The target is a TPR-like protein from Pleosporomycetidae: MYQRALQGKEKAGVPEHSILKELNNLGILYKNLGRLNEAEKMYQRALQGYEKAWGPEHTSTLNTVNNLGLLYADLGRHNEAEKMYHRALNGFEKRLGYEHERCRRLRRVLAALERSL

The starting binder is a nanobody (VHH) of 125 residues: QVQLVESGGGSVQAGGSLRLSCAASGSTFRIFSYGWFRQAPGKEREGVAALDANDGSTYYADSVKGRFTVSLDNAKNTVYLQMNSLKPEDTALYYCAASDSLDDDHLSESLYKYWGQGTQVTVSA

A model of the two together, with the target as the first chain:
Amino acid sequence: MYQRALQGKEKAGVPEHSILKELNNLGILYKNLGRLNEAEKMYQRALQGYEKAWGPEHTSTLNTVNNLGLLYADLGRHNEAEKMYHRALNGFEKRLGYEHERCRRLRRVLAALERSL
Amino acid sequence: QVQLVESGGGSVQAGGSLRLSCAASGSTFRIFSYGWFRQAPGKEREGVAALDANDGSTYYADSVKGRFTVSLDNAKNTVYLQMNSLKPEDTALYYCAASDSLDDDHLSESLYKYWGQGTQVTVSA
Repeated sequence: MYQRALQGKEKAGVPEHSILKELNNLGILYKNLGRLNEAEKMYQRALQGYEKAWGPEHTSTLNTVNNLGLLYADLGRHNEAEKMYHRALNGFEKRLGYEHERCRRLRRVLAALERSL
Repeated sequence: QVQLVESGGGSVQAGGSLRLSCAASGSTFRIFSYGWFRQAPGKEREGVAALDANDGSTYYADSVKGRFTVSLDNAKNTVYLQMNSLKPEDTALYYCAASDSLDDDHLSESLYKYWGQGTQVTVSA
């Protein structure tokens, strides 16, 4: 149902932001359902579109980068998870400052990933 | 891996107040968003209030703005929903929810992975 609705929006020329937001949301839904490979596909499409449309450090881009990092950790793809989390952290630090609570929590998430090894 | 337990529900007359609590345990450092949802008999569950655990930003459904306040006590890992000026239409089963994902829509049900069992709020005329 989500997949068909998304394809319909693409055909109708719906604004790209709306399409990218739905891809990220579908990624979250698939991840929460345990359908991790499908979640990856949705997140990668959203990330590619956000990067092109608004750049690599836009908030929507960084949200998707973070979600992909979490997904890679759940898949056991540790190196890819670390790369994504570091990218998200670097981007949020530039936008929000090193001491911002989001950055502090992301550093804790990254440290926890290290401990699970 | 995250468990949520709501409390504080009960019966109150219209115009009254209640404070709901949601004790979170487990891997709570992974949670980026907490939300409160409610479901009245025969209706769809709806988002009521949410809090971004990272920056403290809060979000409310239009129907509760100015009356409800969501907050987080990080030391106790407890999320609160202060409900003031209660109306009979606020009668519902209230759920605490939590998410380890980031999204712009904090009141979307699909964002949330972890759910409590709910606590009943009944507001009489």

The site lies across the target's helices. The binder's CDR1 loop meets target Asp74, Arg105, Arg108, Val109 and Ala112, while CDR2 faces target Arg102 and Arg105. CDR3 covers an asparagine-rich surface that includes target Ile28, Lys31, Asn32, Asn63, Asn66 and Asn67.

Numbering is sequential along each chain and follows no antibody scheme. Every structure and outcome here is computed rather than measured. Each round alters the baseline, meaning the best design so far.

## Round 1

Problem: How does Ala53→Met affect the thermodynamic favorability of binding?

Solution: It is predicted to be about the same. In CDR2, alanine only grazes target Glu101 and Arg105. The longer methionine rests against Arg105, but binder Leu102 loses contact with target Phe92. The starting design remains the baseline.

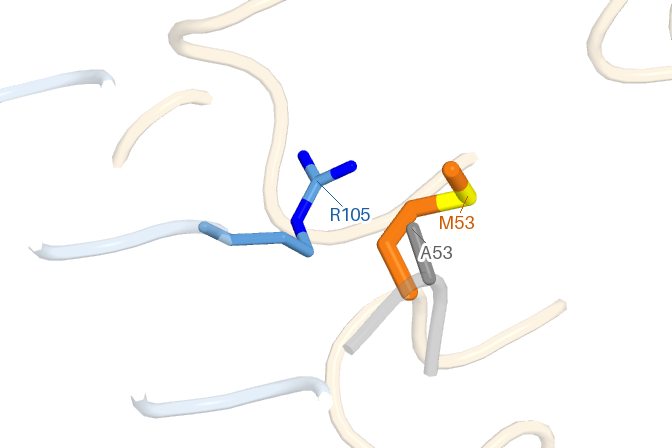
Ala53→Met beside target Arg105, with the old side chain gray, the new one orange and target residues blue. The close-ups each come from a single predicted structure, whose polar contacts are dashed; a bond that most other predictions lack is treated as absent in the text.

## Round 2

Problem: Does Asp100→Gly + Lys113→Phe compromise binding relative to the baseline?

Solution: Yes, predicted binding suffers. In CDR3, Asp100 forms a salt bridge with target Lys31 and touches Leu70, while binder Lys113 lies against target Asn32, near Lys31. The variant cannot be placed reliably, so its contacts are unknown. Losing the bridge may matter, but neither change is isolated.

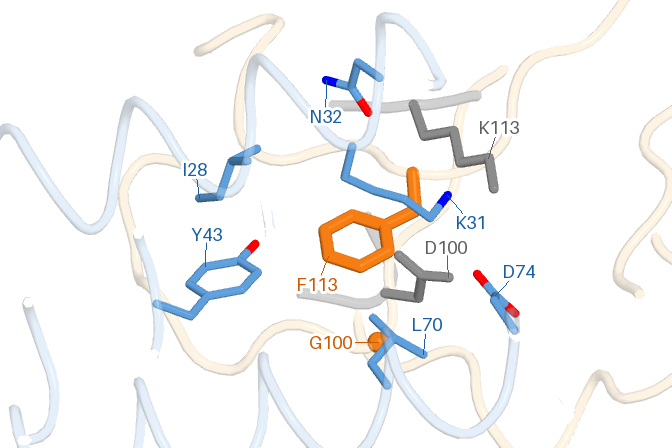
Asp100→Gly + Lys113→Phe with target Lys31, Asn32, Leu70 and Asp74.

## Round 3

Problem: How does Phe29→Leu + Ser101→Lys alter the interaction with the target?

Solution: The modelled interaction is greatly diminished. Phe29 in CDR1 ordinarily covers target Arg108, Val109 and Ala112, and Ser101 in CDR3 sits against target Ile28. No trustworthy arrangement emerges for the variant. The lost ring, the long charged lysine, or both could be responsible.

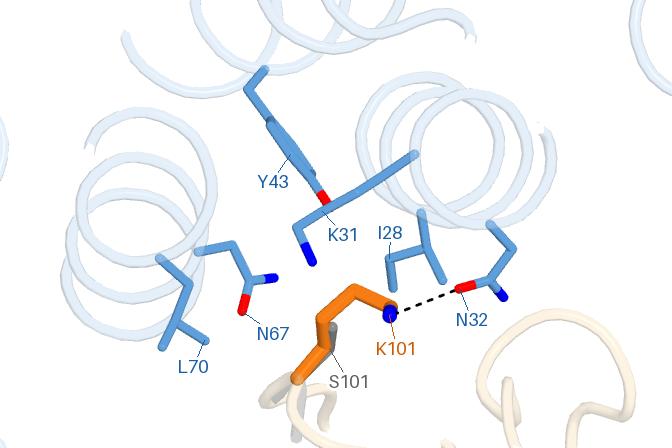
Ser101→Lys with target Ile28, Lys31 and Asn67.

## Round 4

Problem: Which direction does affinity move with Lys113→Arg?

Solution: Upward, in the prediction. This CDR3 position still touches target Asn32 and remains near the like charge of Lys31, but arginine adds a salt bridge to target Asp74. Binder Arg30 loses its own bridge to Asp74, so the new pairing appears to be the more useful one. Arg113 joins the baseline.

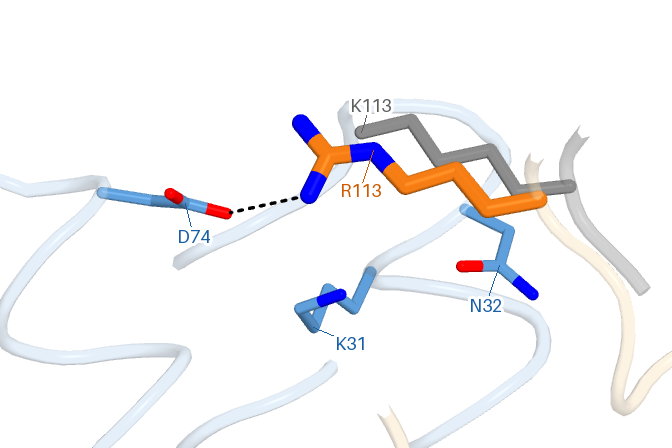
Lys113→Arg with target Lys31, Asn32 and Asp74.

## Round 5

Problem: After Leu102→Gly, how well does this binder bind?

Solution: Less well than before, the model suggests. Leucine in CDR3 nestles among target Asn63, Asn66, Phe92 and Arg102. Glycine keeps the backbone hydrogen bond to target Asn67 and adds one to Asn24, but these apparently cannot replace side-chain packing. Binder Phe32 also loses contact with target Arg105.

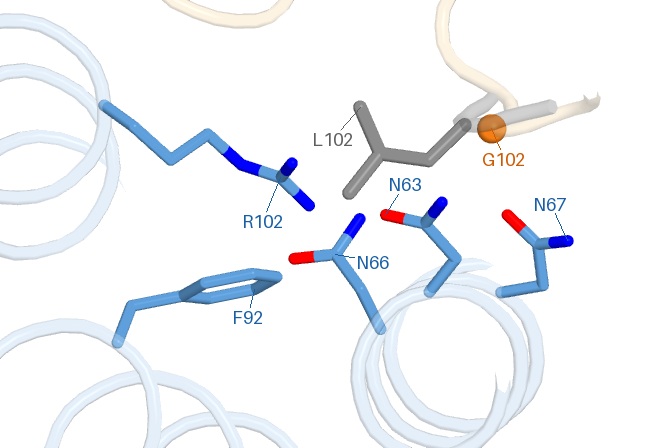
Leu102→Gly with target Asn63, Asn66, Asn67, Phe92 and Arg102.

## Round 6

Problem: Is Phe32→Asn a gain-of-affinity substitution?

Solution: Yes, computed affinity improves. The CDR1 phenylalanine leans on target Arg105, whereas asparagine hydrogen-bonds to target Arg102. An amide oxygen can accept a hydrogen bond from arginine, which may suit this charged patch better than a ring does. The change is carried forward.

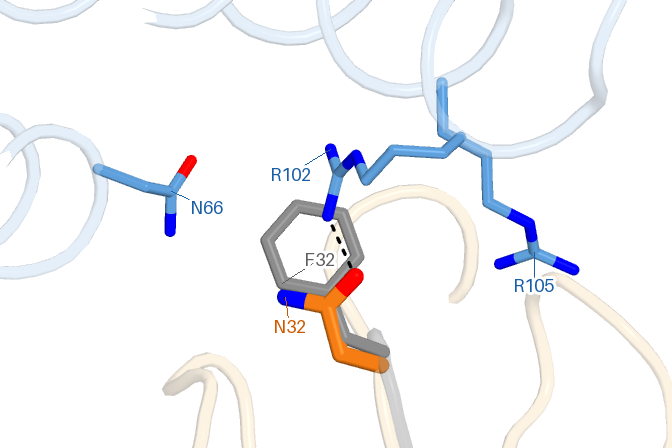
Phe32→Asn with target Asn66, Arg102 and Arg105.

## Round 7

Problem: How does Ser110→Leu affect the favorability of binding?

Solution: It goes down in the model. Both residues at this CDR3 position touch target Leu29 and make a backbone hydrogen bond to target Asn32. The contacts do not explain the loss.

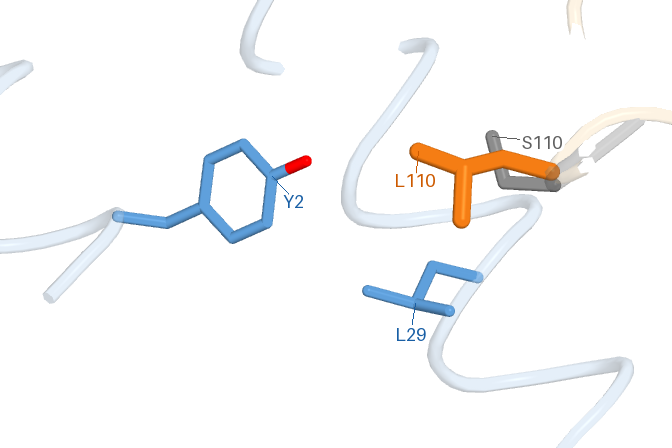
Ser110→Leu with target Tyr2 and Leu29.

## Round 8

Problem: Does Asp100→Ile + Ser110→Ala compromise binding?

Solution: Yes, binding is expected to weaken. Isoleucine still touches target Leu70 but cannot form the salt bridge to Lys31. Alanine preserves serine's contacts, although neighboring binder Leu111 loses its hold on target Ile28 and Asn32. The missing bridge is a plausible cause, as in round 2, but again two CDR3 changes come together.

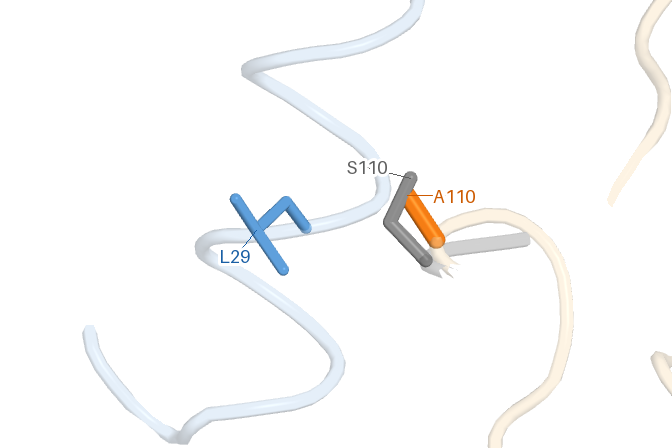
Ser110→Ala beside target Leu29.

## Round 9

Problem: How does Asp103→Ser alter the interaction?

Solution: The predicted interaction is enhanced. Aspartate in CDR3 hydrogen-bonds to target Asn24 and lies against Ile28. Serine bonds to target Asn25 instead, and binder Leu102 gains a backbone hydrogen bond to target Asn24. Removing a charge from beside nonpolar Ile28 may lower the cost of shedding water. Ser103 enters the baseline.

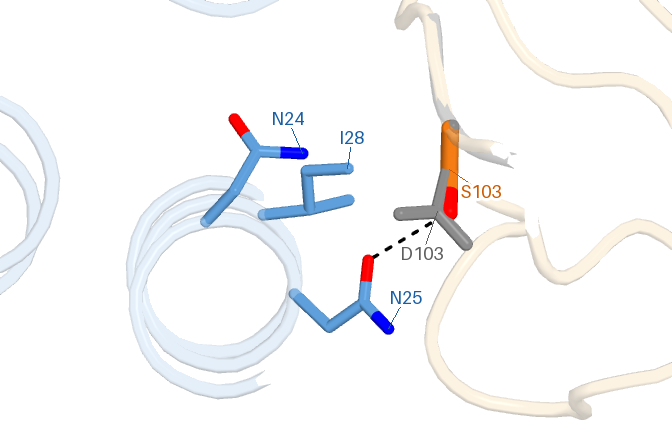
Asp103→Ser with target Asn24, Asn25 and Ile28.

## Round 10

Problem: Which way does affinity move with Ser101→Asn?

Solution: Sharply downward, by computation. Both side chains contact target Ile28, so the contacts alone offer no explanation. This CDR3 position may have room only for a small residue, which would also fit the lysine variant of round 3.

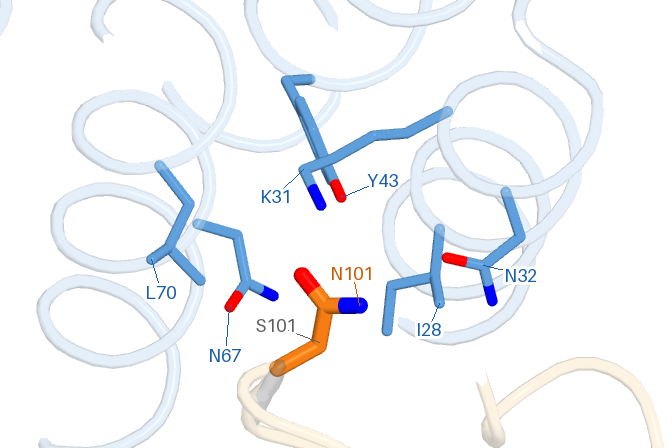
Ser101→Asn with target Ile28, Lys31 and Asn67.

## Round 11

Problem: After Ser103→Asn, how well does the binder bind?

Solution: About as well as before, according to the model. Asparagine gives up the hydrogen bond to target Asn25 and merely brushes Asn24, Asn25 and Ile28. The gain in round 9 may therefore owe more to removing aspartate than to serine's bond. The baseline keeps Ser103.

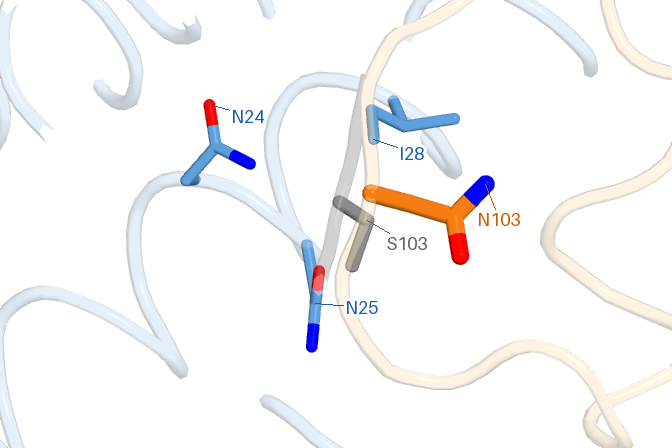
Ser103→Asn with target Asn24, Asn25 and Ile28.

## Round 12

Problem: Is Phe29→Val a gain-of-affinity substitution?

Solution: No, it reduces predicted affinity. Valine retains the backbone hydrogen bond to target Arg105 and the contact with Arg108, but no longer reaches Val109 or Ala112. Binder Arg30 regains its salt bridge to target Asp74, seemingly too little to offset CDR1's lost nonpolar packing.

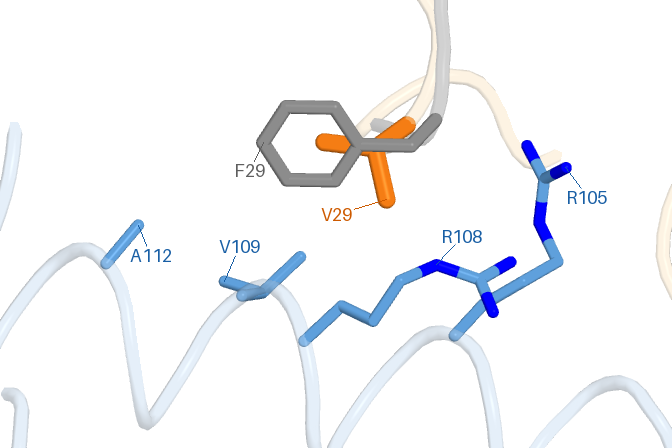
Phe29→Val with target Arg105, Arg108, Val109 and Ala112.

## Round 13

Problem: How does Phe29→Trp + Ile31→Pro affect the favorability of binding?

Solution: It is computed to fall. In CDR1, proline keeps isoleucine's backbone hydrogen bond to target Arg105, but tryptophan makes no lasting contact. Elsewhere some contacts form and others break, including the bridge from binder Asp100 to target Lys31. The larger ring may fit poorly, though proline's rigidity could also contribute.

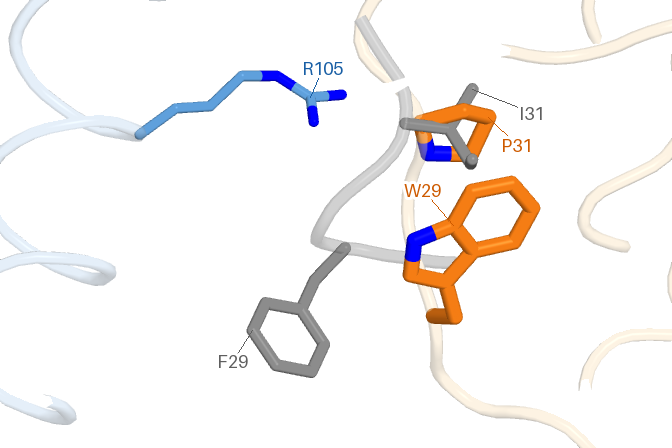
Phe29→Trp + Ile31→Pro near target Arg105, with the old binder laid onto the new pose.

## Round 14

Problem: Does Asp52→Trp compromise binding?

Solution: No, its predicted binding roughly matches the baseline. This CDR2 position trades a salt bridge with target Arg102 for packing against it, and both acids and aromatic rings can suit arginine. CDR3 gains contacts with target Lys21, Asn25 and Ser60 while losing others at Leu70 and Asn32. Asp52 stays.

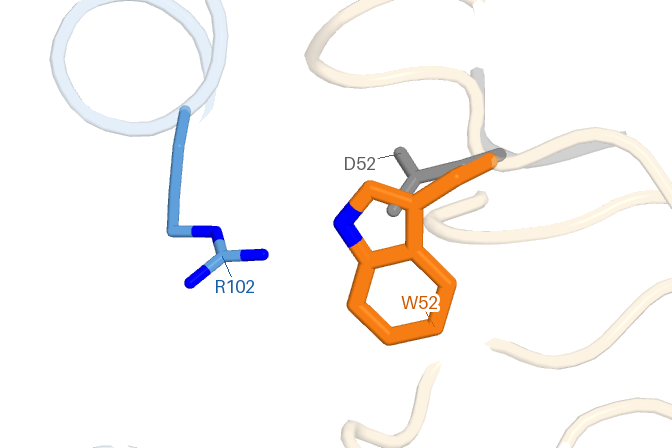
Asp52→Trp beside target Arg102.

## Round 15

Problem: How does Leu102→Phe alter the interaction?

Solution: It leaves the modelled strength essentially unaltered. Phenylalanine keeps the backbone hydrogen bonds to target Asn24 and Asn67 and the packing against Asn63 and Asn66. It exchanges target Phe92 for contacts with Asn67 and Arg102. Taken with the glycine result, this suggests that nonpolar bulk matters more than exact shape. Leucine is retained.

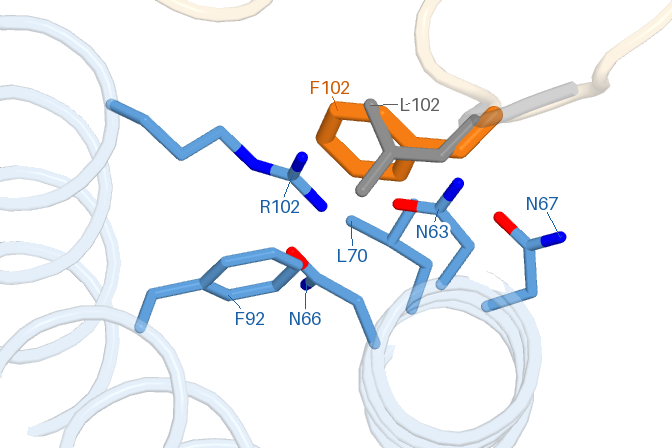
Leu102→Phe with target Asn63, Asn66, Asn67, Phe92 and Arg102.

## Round 16

Problem: Which direction does affinity move with Leu111→Phe?

Solution: Predicted affinity stays about where it is. Either CDR3 side chain offers a nonpolar surface to target Ile28, and the backbone hydrogen bond to target Asn32 disappears at no evident net cost. Leu111 remains.

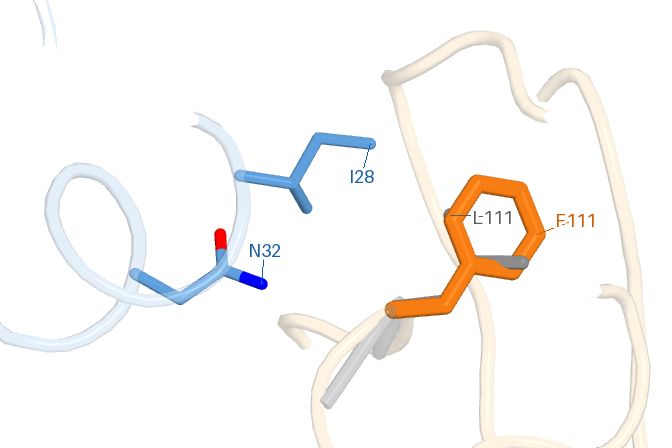
Leu111→Phe with target Ile28 and Asn32.

## Round 17

Problem: After His106→Tyr + Ser108→Pro, how well does the binder bind?

Solution: Far better than before, the model predicts. Neither CDR3 position touches the target consistently, before or after. Elsewhere, binder Asp104 gains contact with target Lys21 and a hydrogen bond to Ser60, and binder Leu102 meets target Arg102. Binder Asp100 leaves target Leu70, and binder Leu111 loses its bond to target Asn32. The effect may arise through loop shape, perhaps stiffened by proline, but neither change can be credited alone. Both are kept.

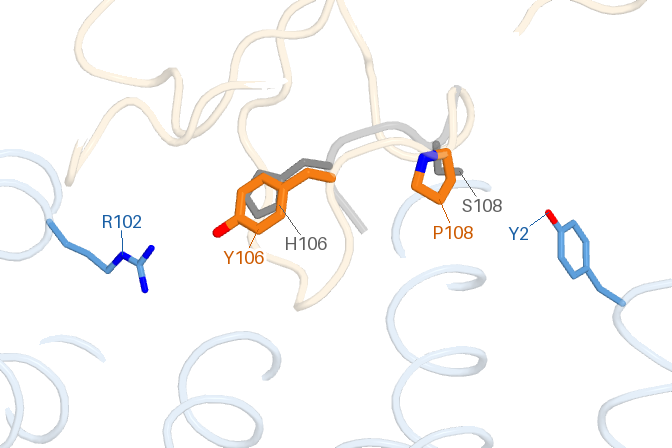
His106→Tyr + Ser108→Pro with target Tyr2 and Arg102.

## What the predictions favor

The best design carries Phe32→Asn + Asp103→Ser + His106→Tyr + Ser108→Pro + Lys113→Arg. It is predicted to bind far better than the start, and its interface is modelled with confidence.

Its sequence is: QVQLVESGGGSVQAGGSLRLSCAASGSTFRINSYGWFRQAPGKEREGVAALDANDGSTYYADSVKGRFTVSLDNAKNTVYLQMNSLKPEDTALYYCAASDSLSDDYLPESLYRYWGQGTQVTVSA

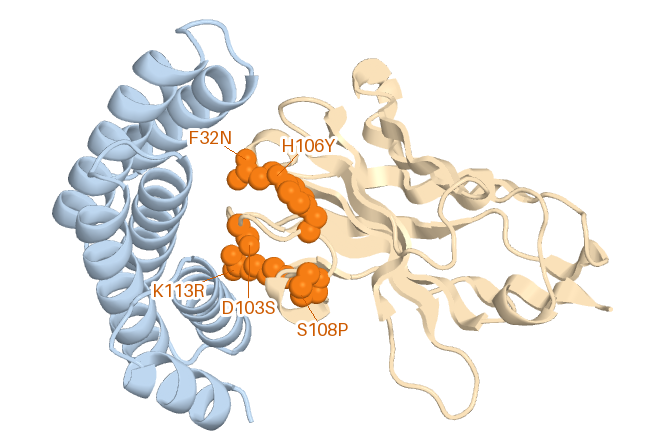
The whole final complex, with the target pale blue, the binder pale orange and side chains that differ from the start as orange spheres.

The predictions favor nonpolar anchors at binder positions 29 and 102: phenylalanine against target Arg108 and Val109, and leucine or phenylalanine against target Asn63 and Asn66. Leucine and phenylalanine also serve about equally at binder position 111, beside target Ile28.

Around these anchors, they favor matched polar partners. Binder Asp100 pairs with target Lys31, binder Arg113 with target Asp74, and binder Asp52 with target Arg102, though tryptophan does about as well at 52. In the final model, binder Asp104 hydrogen-bonds to target His17, Ser60 and Asn63, and binder Asp105 forms a salt bridge with target Lys21. Elsewhere in the binder, the preference is for asparagine at 32, serine at 101 and 110, a neutral polar residue at 103, and Tyr106 together with Pro108.

The predictions argue against shrinking either anchor, enlarging Ser101 or Ser110, and returning aspartate to 103. Replacing Asp100 or putting tryptophan at 29 also looks unfavorable, although that evidence comes only from paired changes.